Refining a minibinder against a Novosphingopyxis squalene/phytoene synthase family protein

The starting design is a 65-residue minibinder that lays two helices against a squalene/phytoene synthase family protein from Novosphingopyxis. All structures and binding effects described here are computed, and would take experiments to confirm.

Target sequence: MTPPDDAKPWEALALTAALPQDRELLDLLLELDRRLARIVDTSSEAMLGQIRLAWWRDVLQSNDPPKGEPLIARIQQAEARIAWAIKPAMQRMVDGWEARLLTPEEPDAFARERGEGLFTGFAGPDAPDGLEAAGRVWSLAEVGQTSADFDMAETRSWPRRLRPLSLLLLAAQSEGRFAGLRLSWHGLTGR

Starting design: MNYEGLTEREKRIVDVMRELAEQTRGSNSPTLRLRAASYIALIAKYYGSEKIREIAEELIDEVLS

Here is the predicted structure of the unmutated complex.
Amino acid sequence: MTPPDDAKPWEALALTAALPQDRELLDLLLELDRRLARIVDTSSEAMLGQIRLAWWRDVLQSNDPPKGEPLIARIQQAEARIAWAIKPAMQRMVDGWEARLLTPEEPDAFARERGEGLFTGFAGPDAPDGLEAAGRVWSLAEVGQTSADFDMAETRSWPRRLRPLSLLLLAAQSEGRFAGLRLSWHGLTGR
Amino acid sequence: MNYEGLTEREKRIVDVMRELAEQTRGSNSPTLRLRAASYIALIAKYYGSEKIREIAEELIDEVLS
């Protein structure tokens, strides 16, 4: 049974903004993030949540992962095509969500491991200065934690390939019903 | 598997054990199979009613077969 689609509208916008060759990688990172978030959000028992996250870590580290999981099969195919290692970034995302499960009152590890992991996993060798800081701010803002805003002007110098990340960041910082209007403008102009 | 007589908490526990077992289906990795079986055993040890342990034993047998 396919789980319910809980992708947010701004994630669909970010995918549309991605260059065609990057769309699969972005979708994989966002889908993994949603799966890990669901584990944390639905686990009433911390130990069960930890075990489910540890299983994802084991699968991501495996040289011969299960064949029957569509997300894993897609990750394997992407790894064969992409010039940089994406599984280490995905393992960092697992570590970040584990930190949120176990110590939700201390968000820095979540911001660092989940946020930097997703952003650098997508950017690979194109990671500009400030990308990791942008990832940390994205991660905190996306779950409603207070942080200093990232200056969106800095993203003007980012390669076009990274427009999806600046859209995700803008959406997270903008919170509420007006995010859609700013996201559409940014997607068109890069501003 | 028969969920009859399980509390809502026990159903969630069984669902996690089943997910682990299902995800090993078709894997040729002895390491992943052993780790999944180990996690199922750990769940049963920590949370186990007699029914939970019985279900865990069946799933472990499936995973390691």

The binder's V16, L20, A36, Y39 and I43 cover a hydrophobic strip formed by the target's L48, I51 and W55. Around it, the binder's R9, E19 and R35 make salt bridges with the target's E45, R52 and D58, respectively. Each variant below makes one substitution in the working design, the best one so far, and is compared with it.

R9Y, in the binder's first helix, is predicted to weaken binding. Arginine forms a salt bridge with E45 in a target loop, whereas tyrosine only rests against that glutamate. A neutral ring apparently cannot make up for the lost charge pairing, and R9 stays.

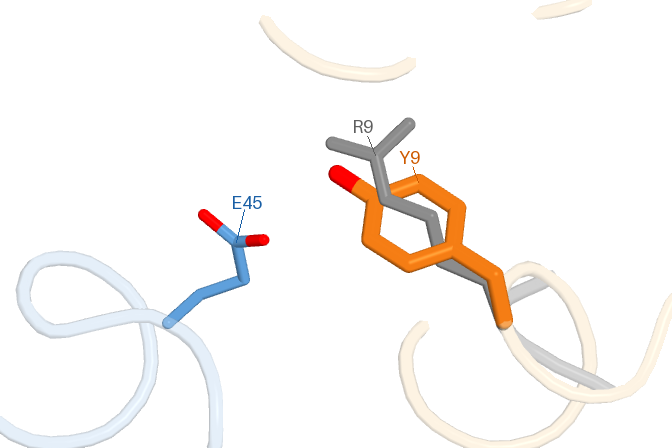
R9Y beside the target's E45, with the old side chain in gray, the new one in orange and target residues in blue. Throughout, dashed lines are the polar contacts of just the one model drawn; a bond that most other predictions lack is treated as absent in the text.

L20A is a much poorer predicted binder. The leucine, also in the first helix, lies against the target's W55, and with alanine the binder has no reliable placement. Trimming the side chain to a methyl group probably leaves the large tryptophan ring poorly covered.

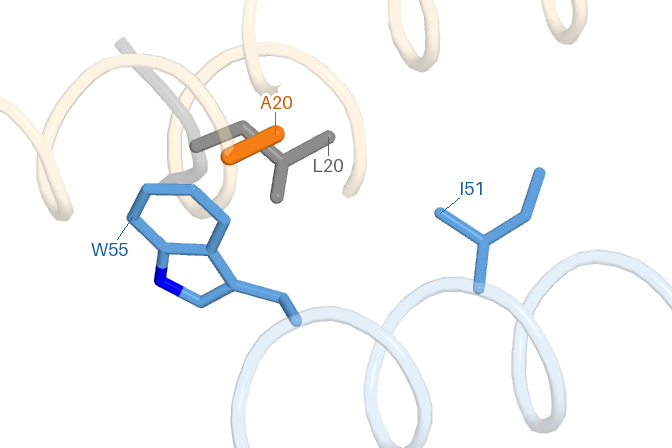
L20A near the target's I51 and W55, with the variant laid onto the earlier design's pose.

With I43Q, in the second helix, predicted affinity falls sharply. Isoleucine nestles against the target's L48 and I51, while the glutamine variant yields no trustworthy model of the complex. A polar amide is likely a poor fit among these aliphatic side chains, where it would give up water without finding hydrogen-bond partners.

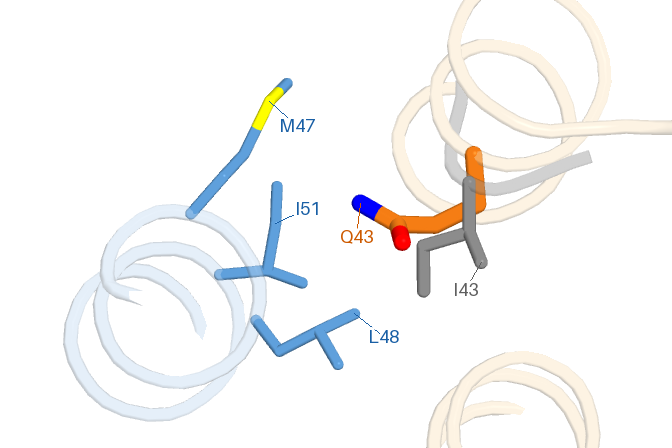
I43Q with the target's M47, L48 and I51.

Y47F leaves predicted binding about the same. Phenylalanine touches the target's E45, M47 and L48 just as tyrosine does, although the binder's L32 slips away from the target's V59. The hydroxyl at this second-helix position seems dispensable, but removing it gains nothing, so the working design keeps Y47.

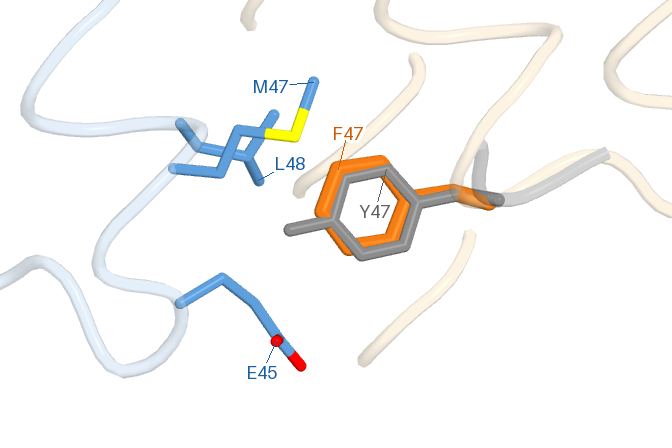
Y47F with the target's E45, M47 and L48.

E19A underperforms in silico. The first-helix glutamate pairs with the target's R52, and the alanine variant cannot be placed with confidence. One plausible reason is that alanine offers no negative charge to balance the arginine.

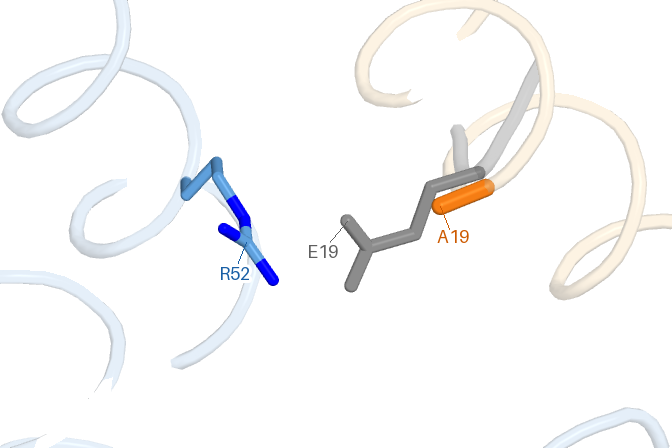
E19A opposite the target's R52.

L32K is predicted to impair binding severely. This second-helix leucine fits among the target's W55, D58 and V59 and the loop residues S62, P65 and P66. With lysine, the binding arrangement becomes uncertain. Even with an aspartate nearby, the niche is largely nonpolar and probably ill suited to a charged amine.

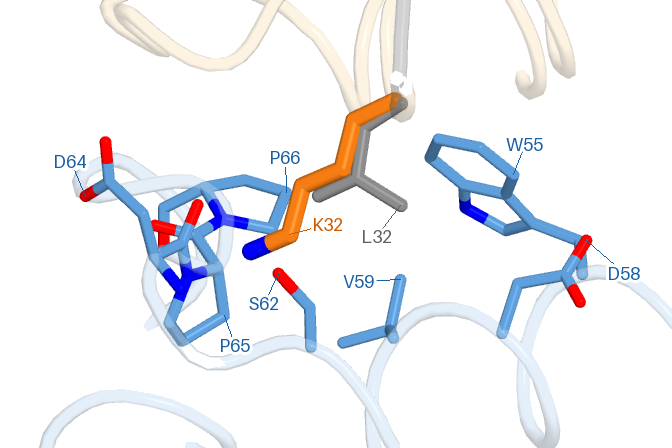
L32K among the target's W55, D58, V59, S62 and D64 to P66, with the variant laid onto the earlier design's pose.

R35W makes a far poorer predicted binder. From the second helix, arginine both leans on the target's D58 and forms a salt bridge with it. Tryptophan gives no dependable bound structure, which suggests that a large ring is no replacement for the positive charge.

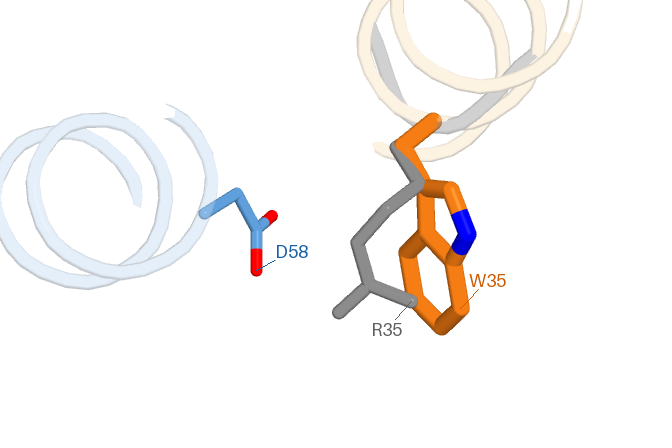
R35W at the target's D58, with the variant laid onto the earlier design's pose.

R12F, in the first helix, has little effect on predicted affinity. Arginine's hydrogen bond to the target's S44 gives way to phenylalanine lying against the target's L48. The two contacts may be of similar worth, or neither may matter much. The substitution is not carried forward.

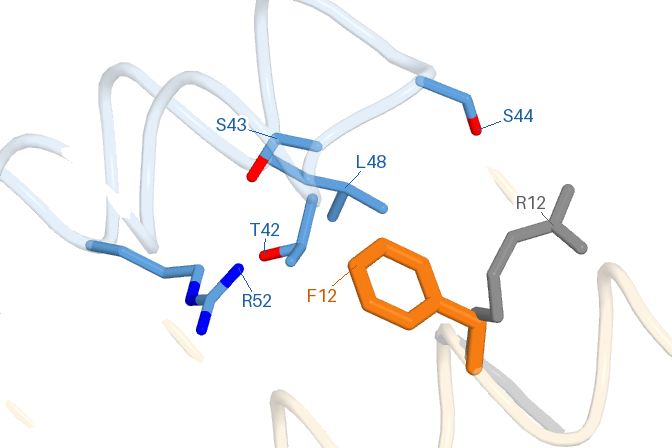
R12F with the target's T42, S43, S44, L48 and R52.

Y47D performs about as well in silico as the working design. Aspartate keeps none of tyrosine's steady contacts with the target's E45, M47 and L48, and the binder's L32 loses touch with the target's V59. However, the binder's neighboring Y46 now rests on the target's E45 and hydrogen-bonds to it, perhaps compensating. Together with Y47F, this suggests that the ring at binder position 47 is not essential. The working design is unchanged.

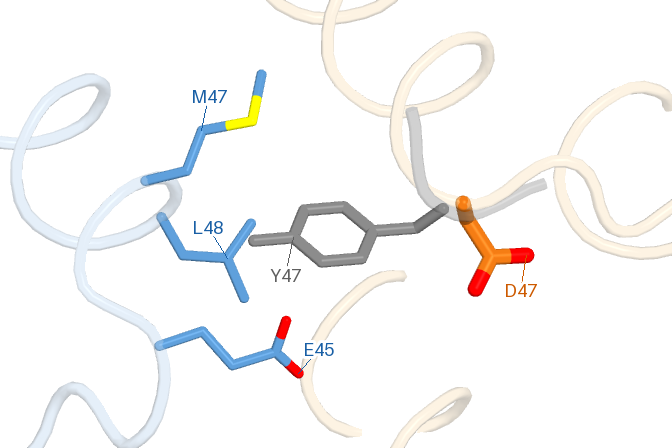
Y47D with the target's E45, M47 and L48.

For R25Q, in the loop between the binder's helices, predicted binding holds steady. Arginine only grazes the target's G68, and glutamine is similarly marginal beside the target's P66, K67 and G68. The binder's Y47 also drops its contact with the target's M47. Neither loop side chain appears to contribute much, and R25 remains.

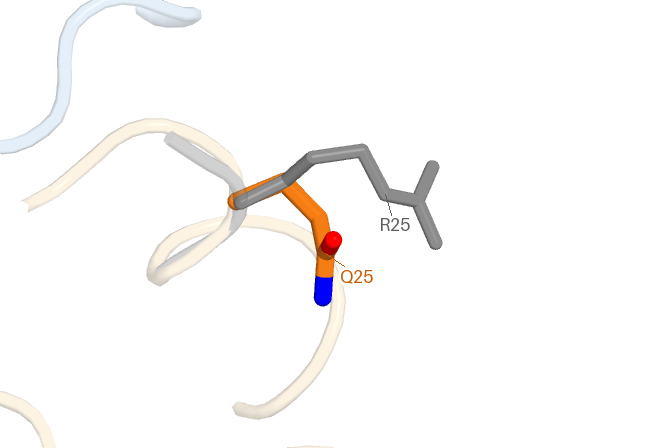
R25Q, with no target residue close enough to be drawn.

E19D is predicted neither to strengthen nor to weaken binding appreciably. The shorter aspartate scarcely reaches the target's R52, so the salt bridge goes, while the binder's Y47 gains a hydrogen bond to the target's E45. Since alanine fares worse here, a negative charge near the arginine may be enough without close pairing, though the new hydrogen bond could also help. E19 is retained.

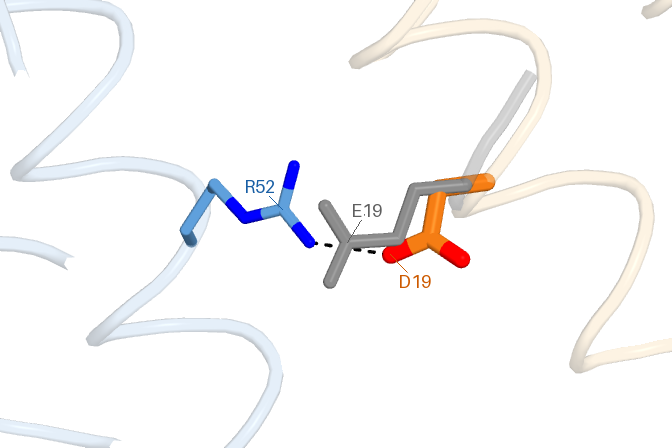
E19D opposite the target's R52.

R35F is predicted to weaken binding greatly. Phenylalanine cannot reproduce arginine's salt bridge to the target's D58, and the complex again has no convincing arrangement. This ring is smaller than tryptophan's, so the missing charge looks a likelier cause than sheer bulk.

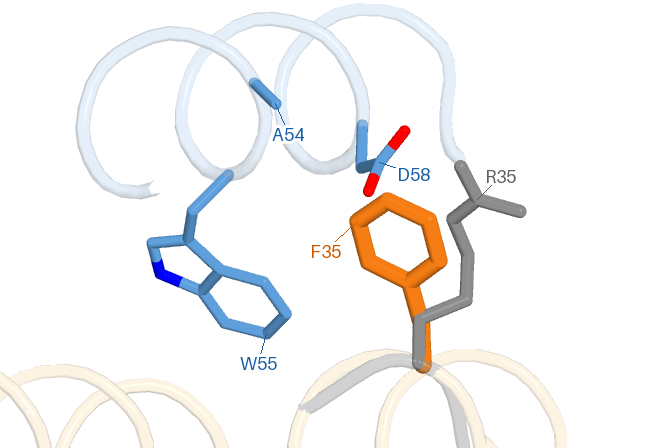
R35F near the target's A54, W55 and D58, with the variant laid onto the earlier design's pose.

L42Q, in the second helix, is a better predicted binder. Leucine sits against the target's M47, which glutamine only brushes. The binder's L32 also loses contact with the target's V59, and its Y47 with the target's M47. These losses do not explain the gain, though a polar side chain may suit a position at the edge of the hydrophobic strip. L42Q becomes part of the working design.

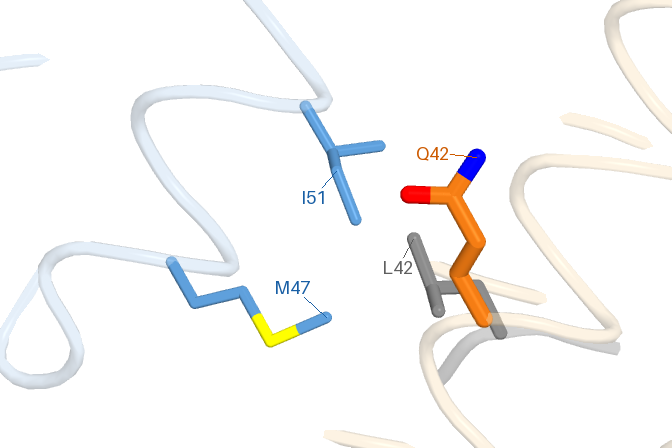
L42Q with the target's M47 and I51.

R35L, made in this updated design, underperforms badly in silico. Arginine's pairing with the target's D58 is removed, and no reliable bound structure emerges. Leucine is compact and favors helices, yet it shares the fate of both aromatic replacements. The simplest inference is that the aspartate needs a charged or hydrogen-bonding partner here.

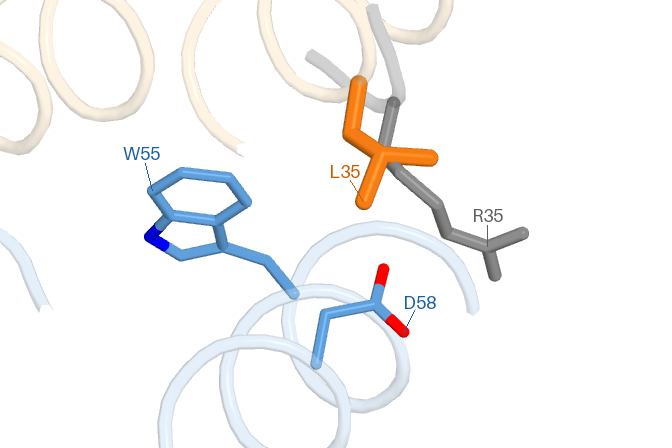
R35L with the target's W55 and D58.

With Y46H, predicted affinity rises. Tyrosine and histidine at this second-helix position both lie against the target's M47, so the contacts offer no clear reason. As with L42Q, a more polar residue may be more comfortable on this edge of the interface. The working design now carries L42Q and Y46H.

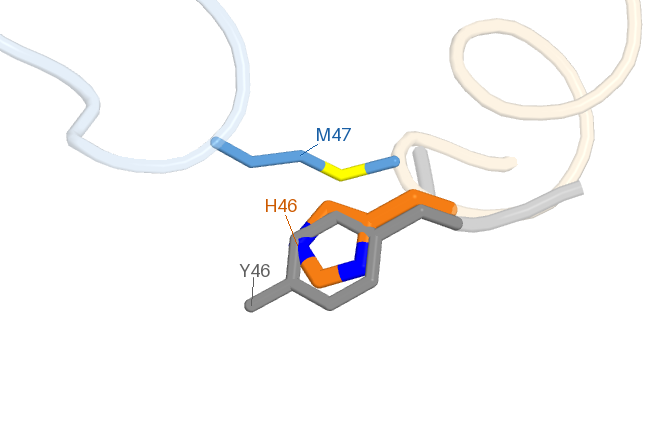
Y46H beside the target's M47.

R12E leaves predicted affinity essentially level. In the current working design, arginine makes only glancing contact with the target's S44. Glutamate hydrogen-bonds to that serine, including its backbone, and rests against both it and the target's L48. Extra contacts evidently need not bring a predicted gain. Binder position 12 accepts positive, negative and aromatic side chains alike, and R12 stays.

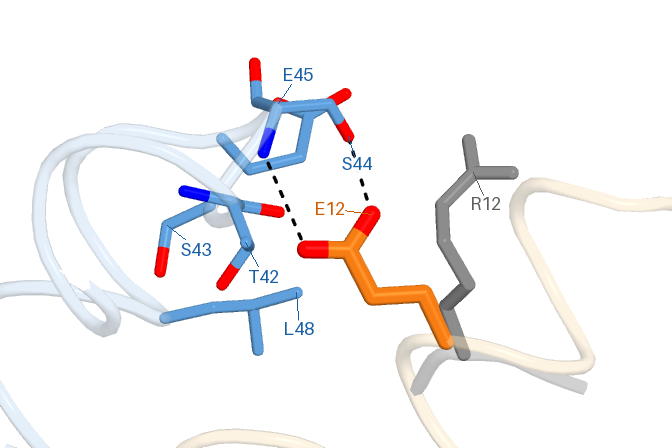
R12E with the target's T42, S43, S44, E45 and L48.

A36T, in the second helix, is predicted to strengthen binding substantially. Alanine simply touches the target's W55, while threonine keeps that contact and adds a hydrogen bond. Nearby, the binder's T24 trades its packing on the same tryptophan for a hydrogen bond, and the backbone of the binder's R25 forms hydrogen bonds with the backbone of the target's K67 and G68. The binder's L32 moves away from the target's S62 and P65. Threonine's small, branched, hydroxyl-bearing side chain seems to suit the tryptophan and may help seat the binder's loop against the target's. A36T joins the working design.

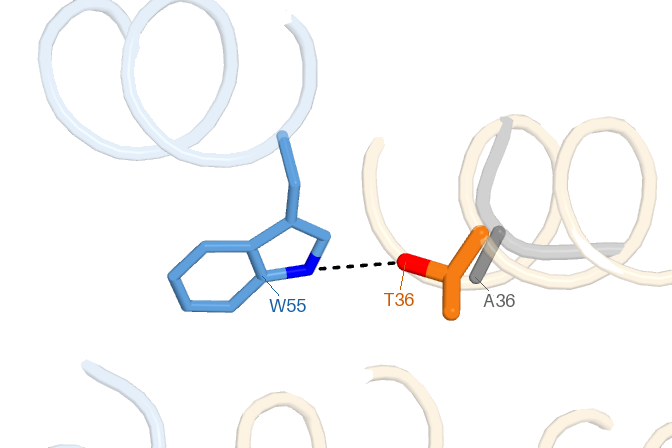
A36T at the target's W55.

S27V, in the binder's loop, is predicted to impair binding heavily. Valine touches the target's P66 just as serine does, but the binder's R25 no longer nestles against the target's G68, and its L32 loses the target's W55. The branched, nonpolar side chain may distort the loop enough to unsettle its neighbors. S27 is kept.

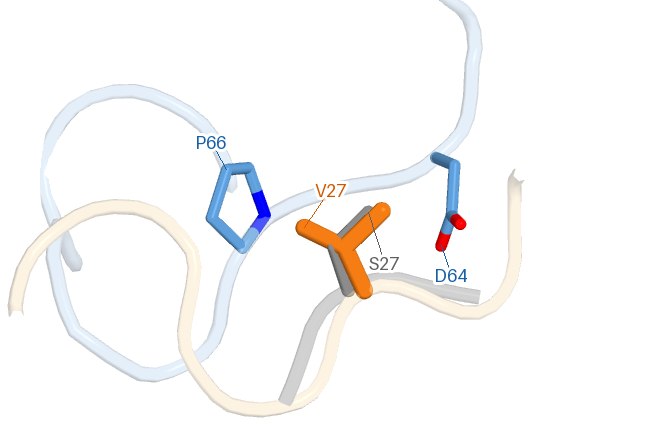
S27V with the target's D64 and P66.

The best design overall combines L42Q, Y46H and A36T. It is a far better predicted binder than the starting design, and its interface is modelled with confidence.

Final design: MNYEGLTEREKRIVDVMRELAEQTRGSNSPTLRLRTASYIAQIAKHYGSEKIREIAEELIDEVLS

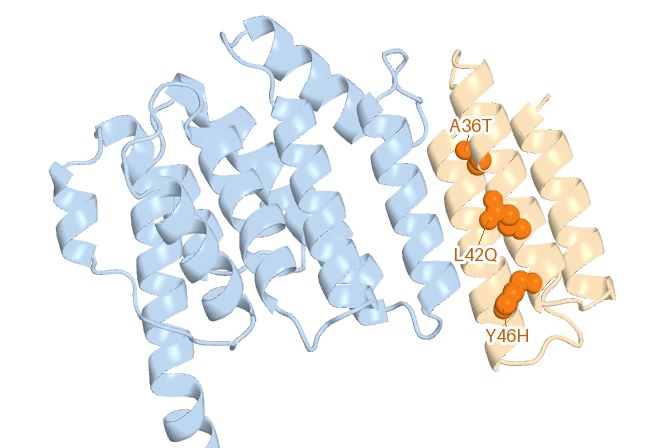
The whole final complex, with the target in pale blue, the binder in pale orange and the side chains that differ from the start as orange spheres.

Against this target, the predictions favor a close fit around its W55 and the adjoining L48 and I51. The binder's L20, L32 and I43 supply hydrophobic side chains there, and shrinking the first, charging the second or making the third polar is predicted to be very costly. The binder's V16 and Y39 also cover this surface, but were not varied. At binder position 36, threonine is strongly favored over alanine, adding a hydrogen bond to the tryptophan.

The predictions also favor complementary charges around that core. Arginine at binder position 35, facing the target's D58, matters most, and aromatic or aliphatic replacements are best avoided. Arginine is preferred to tyrosine at binder position 9, opposite the target's E45, and either acidic residue serves at binder position 19, near the target's R52.

Beside the target's M47, the more polar Q42 and H46 are favored on the binder, while binder positions 12 and 47 tolerate quite different side chains. In the binder's loop, R25 hydrogen-bonds through its backbone, and its side chain appeared unimportant when tested before those bonds formed. At binder position 27, the predictions favor keeping the small, polar serine and avoiding valine, so that the loop can stay seated along the target's P66, K67 and G68.